The target was large ribosomal subunit protein uL18 from bacteria.

Target sequence: MSKSKNAKRLTRKPRIRKKVSGTEARPRLVVFRSNQHLYAQLVDDVNGVTLASSSTQVLAKEGESLKANKESAAKVGKDIAAKALENKIETVVFDRNGYIYHGKIKSLADGAREGGLKF

Starting minibinder sequence: QEKLLLSDEELDHFERALYQAMREVEQGELEGEDAGDPEANLRAYREGLRRIRRQRALKRAAQ

This is the structural model for those sequences.
Amino acid sequence: MSKSKNAKRLTRKPRIRKKVSGTEARPRLVVFRSNQHLYAQLVDDVNGVTLASSSTQVLAKEGESLKANKESAAKVGKDIAAKALENKIETVVFDRNGYIYHGKIKSLADGAREGGLKF
Amino acid sequence: QEKLLLSDEELDHFERALYQAMREVEQGELEGEDAGDPEANLRAYREGLRRIRRQRALKRAAQ
Repeated sequence: MSKSKNAKRLTRKPRIRKKVSGTEARPRLVVFRSNQHLYAQLVDDVNGVTLASSSTQVLAKEGESLKANKESAAKVGKDIAAKALENKIETVVFDRNGYIYHGKIKSLADGAREGGLKF
Repeated sequence: QEKLLLSDEELDHFERALYQAMREVEQGELEGEDAGDPEANLRAYREGLRRIRRQRALKRAAQ
């Protein structure tokens, strides 16, 4: 009835408890934030490369700063979606990166969906 | 593949932002409804730093 505990224990990988992984065709949309900044990246975990990125710093106009809030999060989401579609990437795997799916994180995801990404 | 690398300036900015975020989490100062689990956040920040180091190494190897 129950599976062998020894077999399960022997297959445990020391480094990886990662549940979300991206590919070139369906990259991982990962978010980093601080109190002042938001970053979004499309990551191909198979090849270990970043396919595209956006941030409040990238979107800031010259001589201005863009605060990290729900509105700028939506803009970052739309920007990363535009870059993805430019590269013929239509689907992603969203990685909330240890954040709660709420606030700025949710706003970024909503912006990405509005921009055309499916996830 | 060549369109995937960030400039040295972008890598520097991202690196500084990651260190700032790590300080905020370690000092209990990361705010907002979405802050989440400090341990998971720190792991993600370290992953980001590892990718920065990898991209810099790839750029040097391409020179």

All structures and effects on binding described here were computed, not measured experimentally.

## Trial 1: K3N/A21H

K3N/A21H left computed binding essentially unchanged. In helix 1, A21 had touched only target S34, whereas histidine hydrogen-bonded to it and also reached target F32, R33 and Y39. N3 lost the lysine's marginal contact with target L51. The contacts did not explain the lack of benefit, and the starting design remained the template.

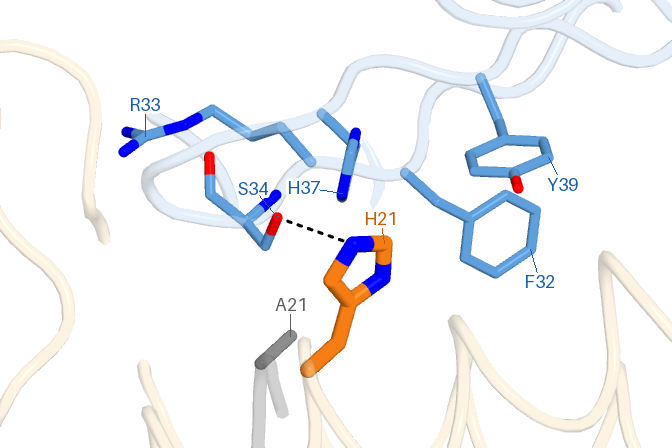
A21H beside target F32, R33, S34, H37 and Y39, with the old side chain gray, the new one orange and target residues blue. Each close-up shows one of several predicted models, with close polar atoms joined by dashes; the text goes by what most predictions agree on, which may be fewer bonds.

## Trial 2: E31A/G32Y

E31A/G32Y made little difference to predicted affinity and was not retained. Loop residue Y32 lay against target R33, S34 and N35, where glycine had only grazed R33. A31 kept a backbone hydrogen bond to target N35 but lost that to R33. The binder shifted and its L30 left target R33 and S34, possibly offsetting the added packing.

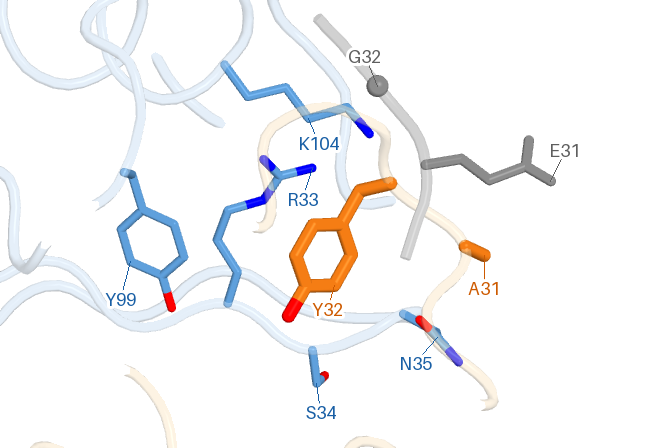
G32Y and E31A with target R33, S34, N35, Y99 and K104.

## Trial 3: L4F/L18W

The modelled interface improved with L4F/L18W, which became the template. Near the binder's N terminus, F4 settled against target L51, N87 and I89, where leucine had made only glancing contact. In helix 1, W18 kept the contact with target F32 and added Y39 and Q41. Larger aromatic side chains plausibly covered more surface, although neither mutation was tested alone.

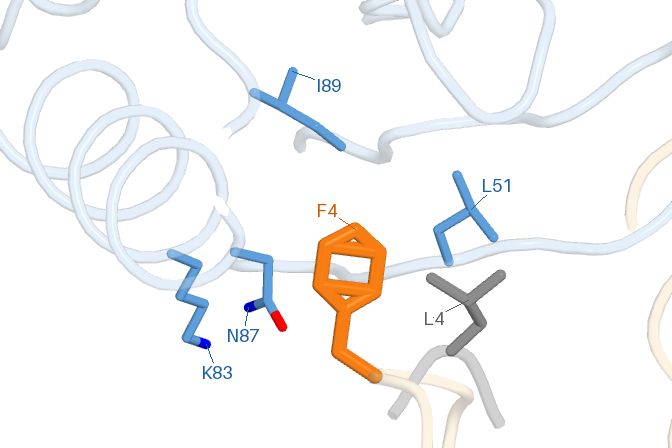
L4F near target L51, K83, N87 and I89, with the old binder superposed on the new pose.

## Trial 4: L5M/G36Q

L5M/G36Q was predicted to weaken binding. L5 had rested on target V49, but the more flexible methionine only skimmed target T50 and L51. In the loop between the binder's helices, Q36 scarcely reached target I100, so glycine's backbone freedom may have been surrendered for no return.

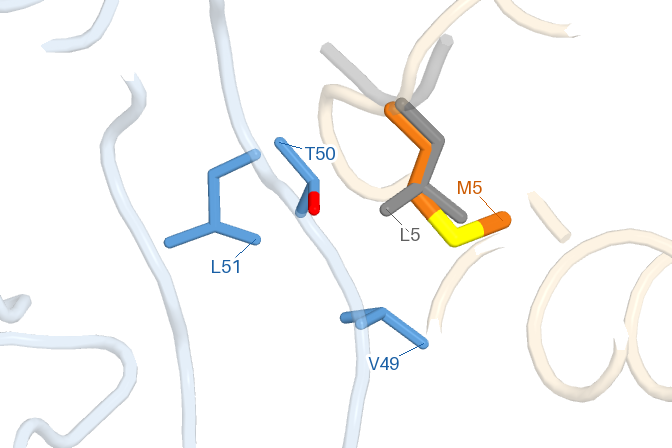
L5M with target V49, T50 and L51.

## Trial 5: F4L/L30Q

Computed binding went down with F4L/L30Q. The restored L4 contacted target L51 and N87 but fell short of I89. Q30 exchanged leucine's packing against target R33 and S34 for a hydrogen bond to the R33 backbone. Reduced packing at either site could have been responsible.

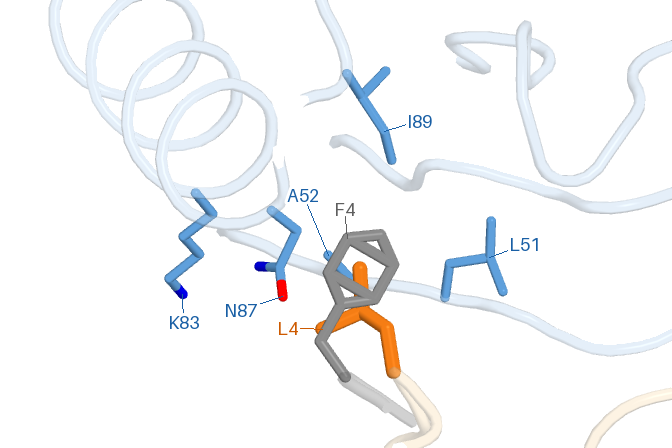
F4L with target L51, A52, K83, N87 and I89.

## Trial 6: F4P/F14I

F4P/F14I was expected to reduce affinity. Of the patch that F4 had covered, proline retained only a faint contact with target L51. In helix 1, I14 still met target S53 but lost Y39, as did binder W18. The smaller replacements apparently could not span the same surface as the aromatic rings.

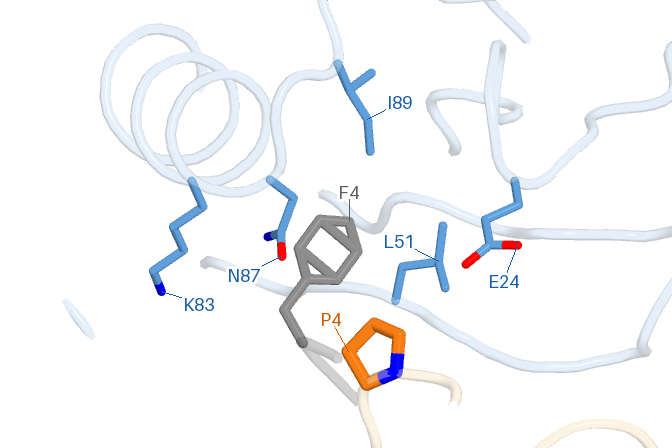
F4P with target E24, L51, K83, N87 and I89.

## Trial 7: A17G/L30D

A17G/L30D was predicted to strengthen binding and was carried forward. Loop residue D30 formed a salt bridge with target R33, replacing leucine's nonpolar contact with a complementary charge. G17 largely gave up alanine's contact with target Y39, while binder F14 gained target F32 and Q41, and binder H13 hydrogen-bonded to target S55. The salt bridge, a reseating of helix 1, or both may have outweighed the withdrawal of F4 from target N87 and I89.

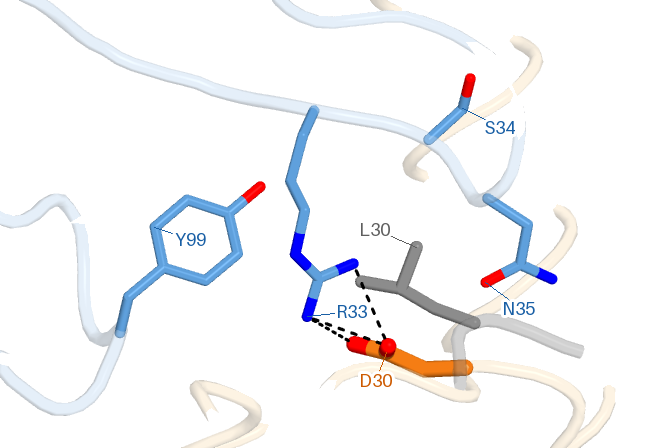
L30D with target R33, S34, N35 and Y99.

## Trial 8: D30Q/A35P

With D30Q/A35P, the modelled interface deteriorated sharply. Neutral Q30 hydrogen-bonded to the backbone of target R33 instead of pairing with its charge. P35 gained packing against target I100, but the lost salt bridge, or proline's constraint on the loop, probably cost more.

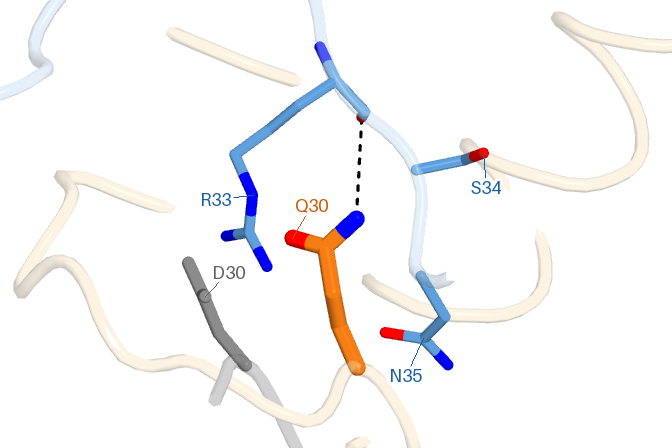
D30Q with target R33, S34 and N35.

## Trial 9: D30K/E31N

Computed binding fell steeply with D30K/E31N. K30 lost the salt bridge to target R33 and found no stable partner, whereas N31, like the glutamate before it, hydrogen-bonded to target N35. Removing acidic groups and adding a positive charge likely made the loop a poor match for the target's arginine.

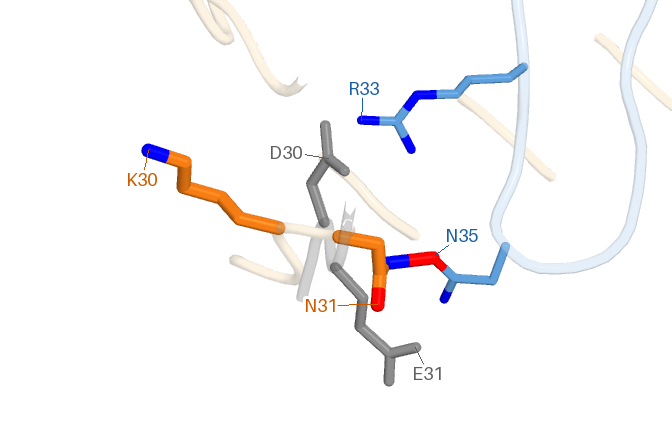
E31N and D30K with target R33 and N35.

## Trial 10: E31H/A35L

E31H/A35L was expected to reduce affinity greatly. Binder residue 31 moved from target N35 to R33 and S34, and L35 merely brushed target R9, Y99 and I100. Although unmutated, binder D30 lost its salt bridge to target R33, suggesting that neighboring changes had disturbed the loop.

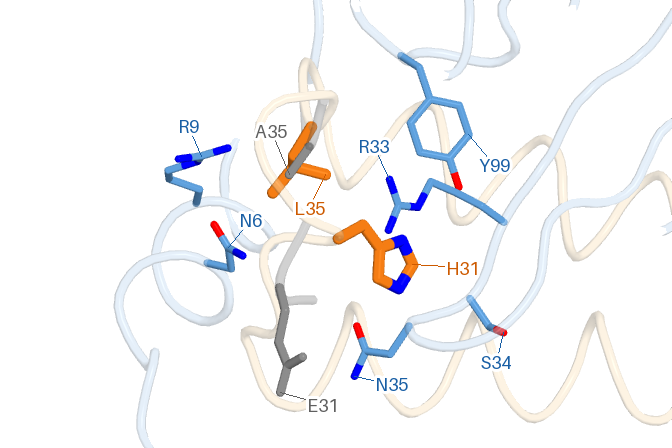
E31H and A35L near target R9, R33, S34, N35 and Y99, with the old binder superposed on the new pose.

## Trial 11: W18I/Y45E/Q55Y

W18I/Y45E/Q55Y caused a large drop in computed binding. I18 kept target F32 but no longer reached V30. In helix 2, E45 lost the tyrosine's hydrogen bond and packing with target Y99, and Y55 lay against target T50 without glutamine's hydrogen bond. Each mutation removed an interaction, so their shares could not be separated.

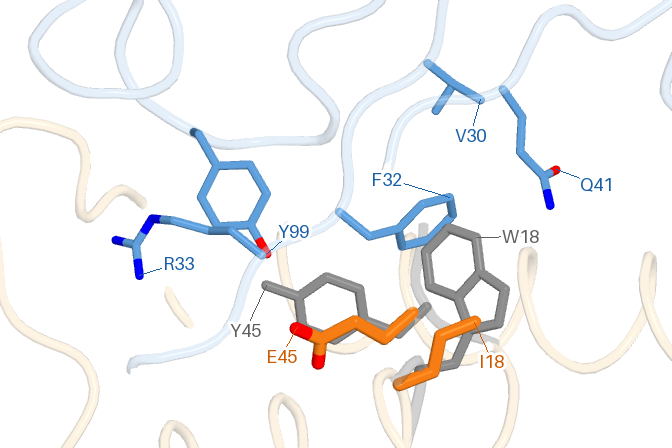
Y45E and W18I with target V30, F32, R33, Q41 and Y99.

## Trial 12: E31H/G36L

The modelled interface deteriorated markedly with E31H/G36L. L36 firmed up glycine's faint contacts, meeting target I100 and forming a backbone hydrogen bond with target G98. However, H31 left target N35 for R33, and binder E24 lost a hydrogen bond to target N35. Both losses had also accompanied E31H in trial 10, hinting that histidine suited this position poorly.

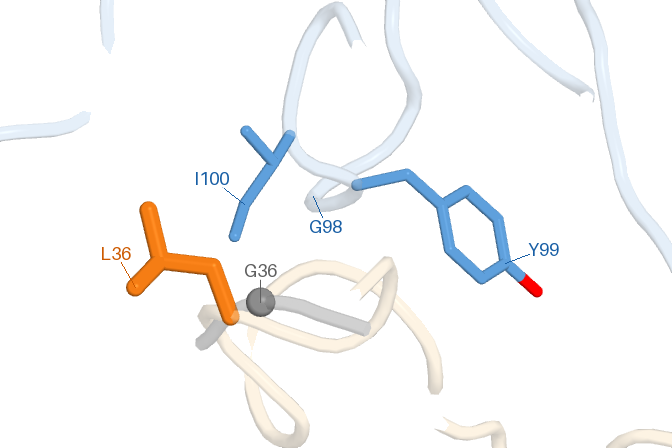
G36L with target G98, Y99 and I100.

## Trial 13: D30E/A44G

D30E/A44G was predicted to weaken binding severely. In the template, D30 had paired with target R33 and A44 had rested on target N97. The variant could not be placed reliably, so its contacts offered no explanation. Glutamate's extra length may have spoiled the pairing, or glycine may have destabilized helix 2.

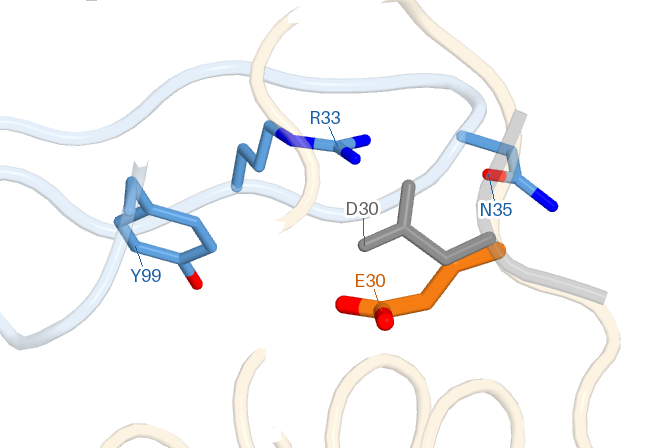
D30E with target R33, N35 and Y99.

## Trial 14: D37I/R51E

Computed binding went down with D37I/R51E. E51 turned a like-charge approach to target R28 into a salt bridge, but sat near acidic target D45 and lost arginine's contacts with target Q41 and V43. Binder E47 meanwhile lost its own bridge to target R28, so the pairing was seemingly just transferred. I37 also lost the aspartate's backbone hydrogen bond to target G98.

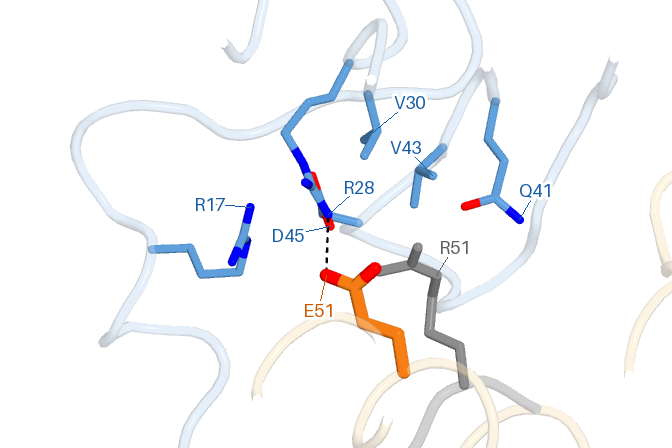
R51E with target R17, R28, V30, Q41, V43 and D45.

## Trial 15: F14T/G36N/R51Q

A large reduction in affinity was expected for F14T/G36N/R51Q. The small T14 kept target F32 and Q41 but lost Y39 and S53, and Q51 hydrogen-bonded to target G48 instead of Q41. N36 leaned on target I100, while binder D34 lost its hydrogen bonds to the backbone of target K104 and I105, perhaps because replacing glycine reshaped the loop.

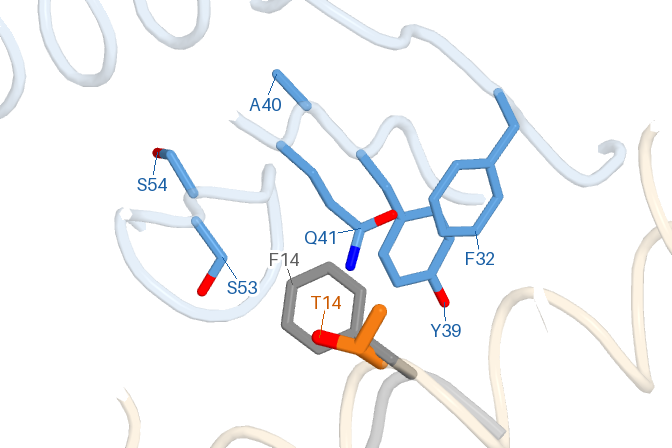
F14T with target F32, Y39, Q41 and S53.

## Trial 16: H13S/E24Q/A35W

H13S/E24Q/A35W made the modelled interface much worse. S13 hydrogen-bonded to target Q57 rather than S55, and Q24 kept the bond to the backbone of target N35 but not to its side chain. Bulky W35 lay across target R33, S34 and Y99, while binder D30 switched its salt bridge from target R33 to R9, possibly displaced by the tryptophan.

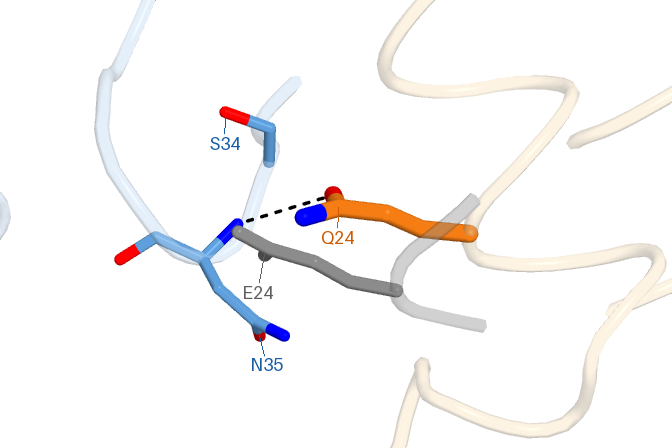
E24Q with target S34 and N35.

## Trial 17: E29S/E31L/D34Y

Computed binding dropped heavily with E29S/E31L/D34Y, and no reliable binding mode emerged. In the template, E29 and E31 had bonded through their backbones to target N35. D34 had paired with target R33 and hydrogen-bonded to the backbone of target I100, K104 and I105. A large neutral ring seemed unlikely to sustain that network, although the loop's overall loss of negative charge could also have mattered.

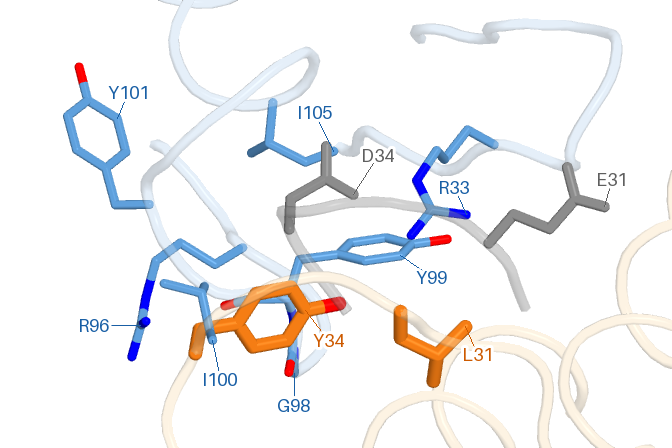
D34Y and E31L near target R33, G98, Y99, I100 and I105, with the variant superposed on the template's pose.

## Trial 18: E31K/A40D/N41Q

E31K/A40D/N41Q was expected to enhance affinity and became the template. In helix 2, D40 formed a salt bridge with target R15, where alanine had hardly engaged the target. Binder Q41 traded asparagine's hydrogen bond to the target N97 backbone for packing against target G98 and Y99. These gains presumably outweighed the departure of K31 from target N35 and the lost backbone bond between binder D37 and target G98.

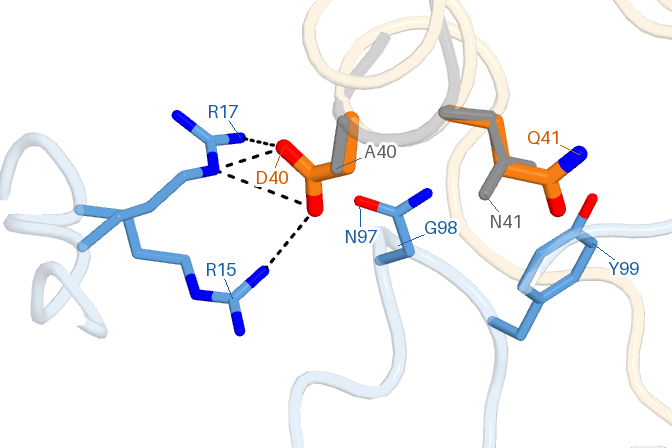
N41Q and A40D with target R15, R17, N97, G98 and Y99.

## Trial 19: L6K/E29K/Q41N

L6K/E29K/Q41N was predicted to weaken binding substantially. K6 loosened leucine's contact with target T50, and the shorter N41 kept target Y99 but lost G98. K29 preserved the backbone hydrogen bond to target N35. The binder shifted and helix 1 lost contacts with target V30, S34 and S55. Added positive charge near a basic surface may have contributed, so the reversion alone could not be blamed.

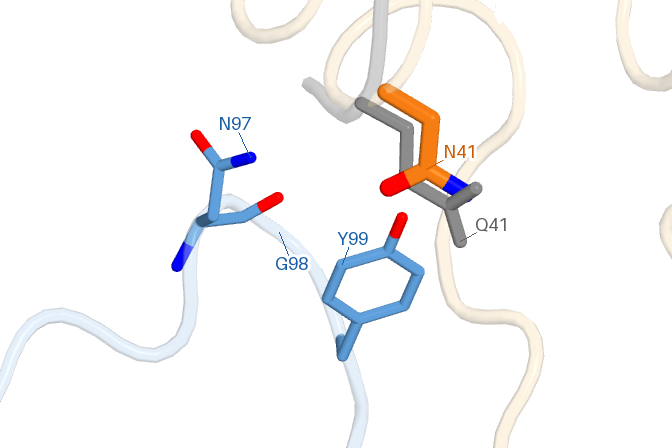
Q41N with target N97, G98 and Y99.

## Final design and target preferences

The best design came from trial 18 and carried L4F/A17G/L18W/L30D/E31K/A40D/N41Q. Its interface was modelled with confidence, and its computed binding was far better than that of the starting design.

Final sequence: QEKFLLSDEELDHFERGWYQAMREVEQGEDKGEDAGDPEDQLRAYREGLRRIRRQRALKRAAQ

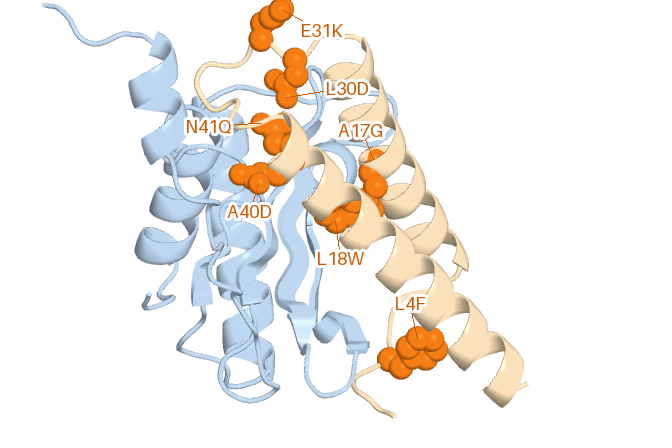
The final complex, with the target pale blue, the binder pale orange and side chains that differ from the start as orange spheres.

The predictions favored acidic binder residues facing the target's arginines: aspartates at 30 and 34 for R33, D40 for R15, and E47 for R28. They also favored aromatic side chains, with binder F14 and W18 covering the strand surface around target F32, and binder Y45 meeting target Y99. Binder H13, E24 and Q55 supplied hydrogen bonds, and binder Q41 lay against target G98 and Y99. Support for F4 was less clear, as its contacts did not persist in the final model.

The predictions disfavored replacing binder D30, even with glutamate, shrinking the interface aromatics, placing histidine at 31, and enlarging A35 or G36 in the loop. Because mutations were always made in combination, each of these preferences remained an inference.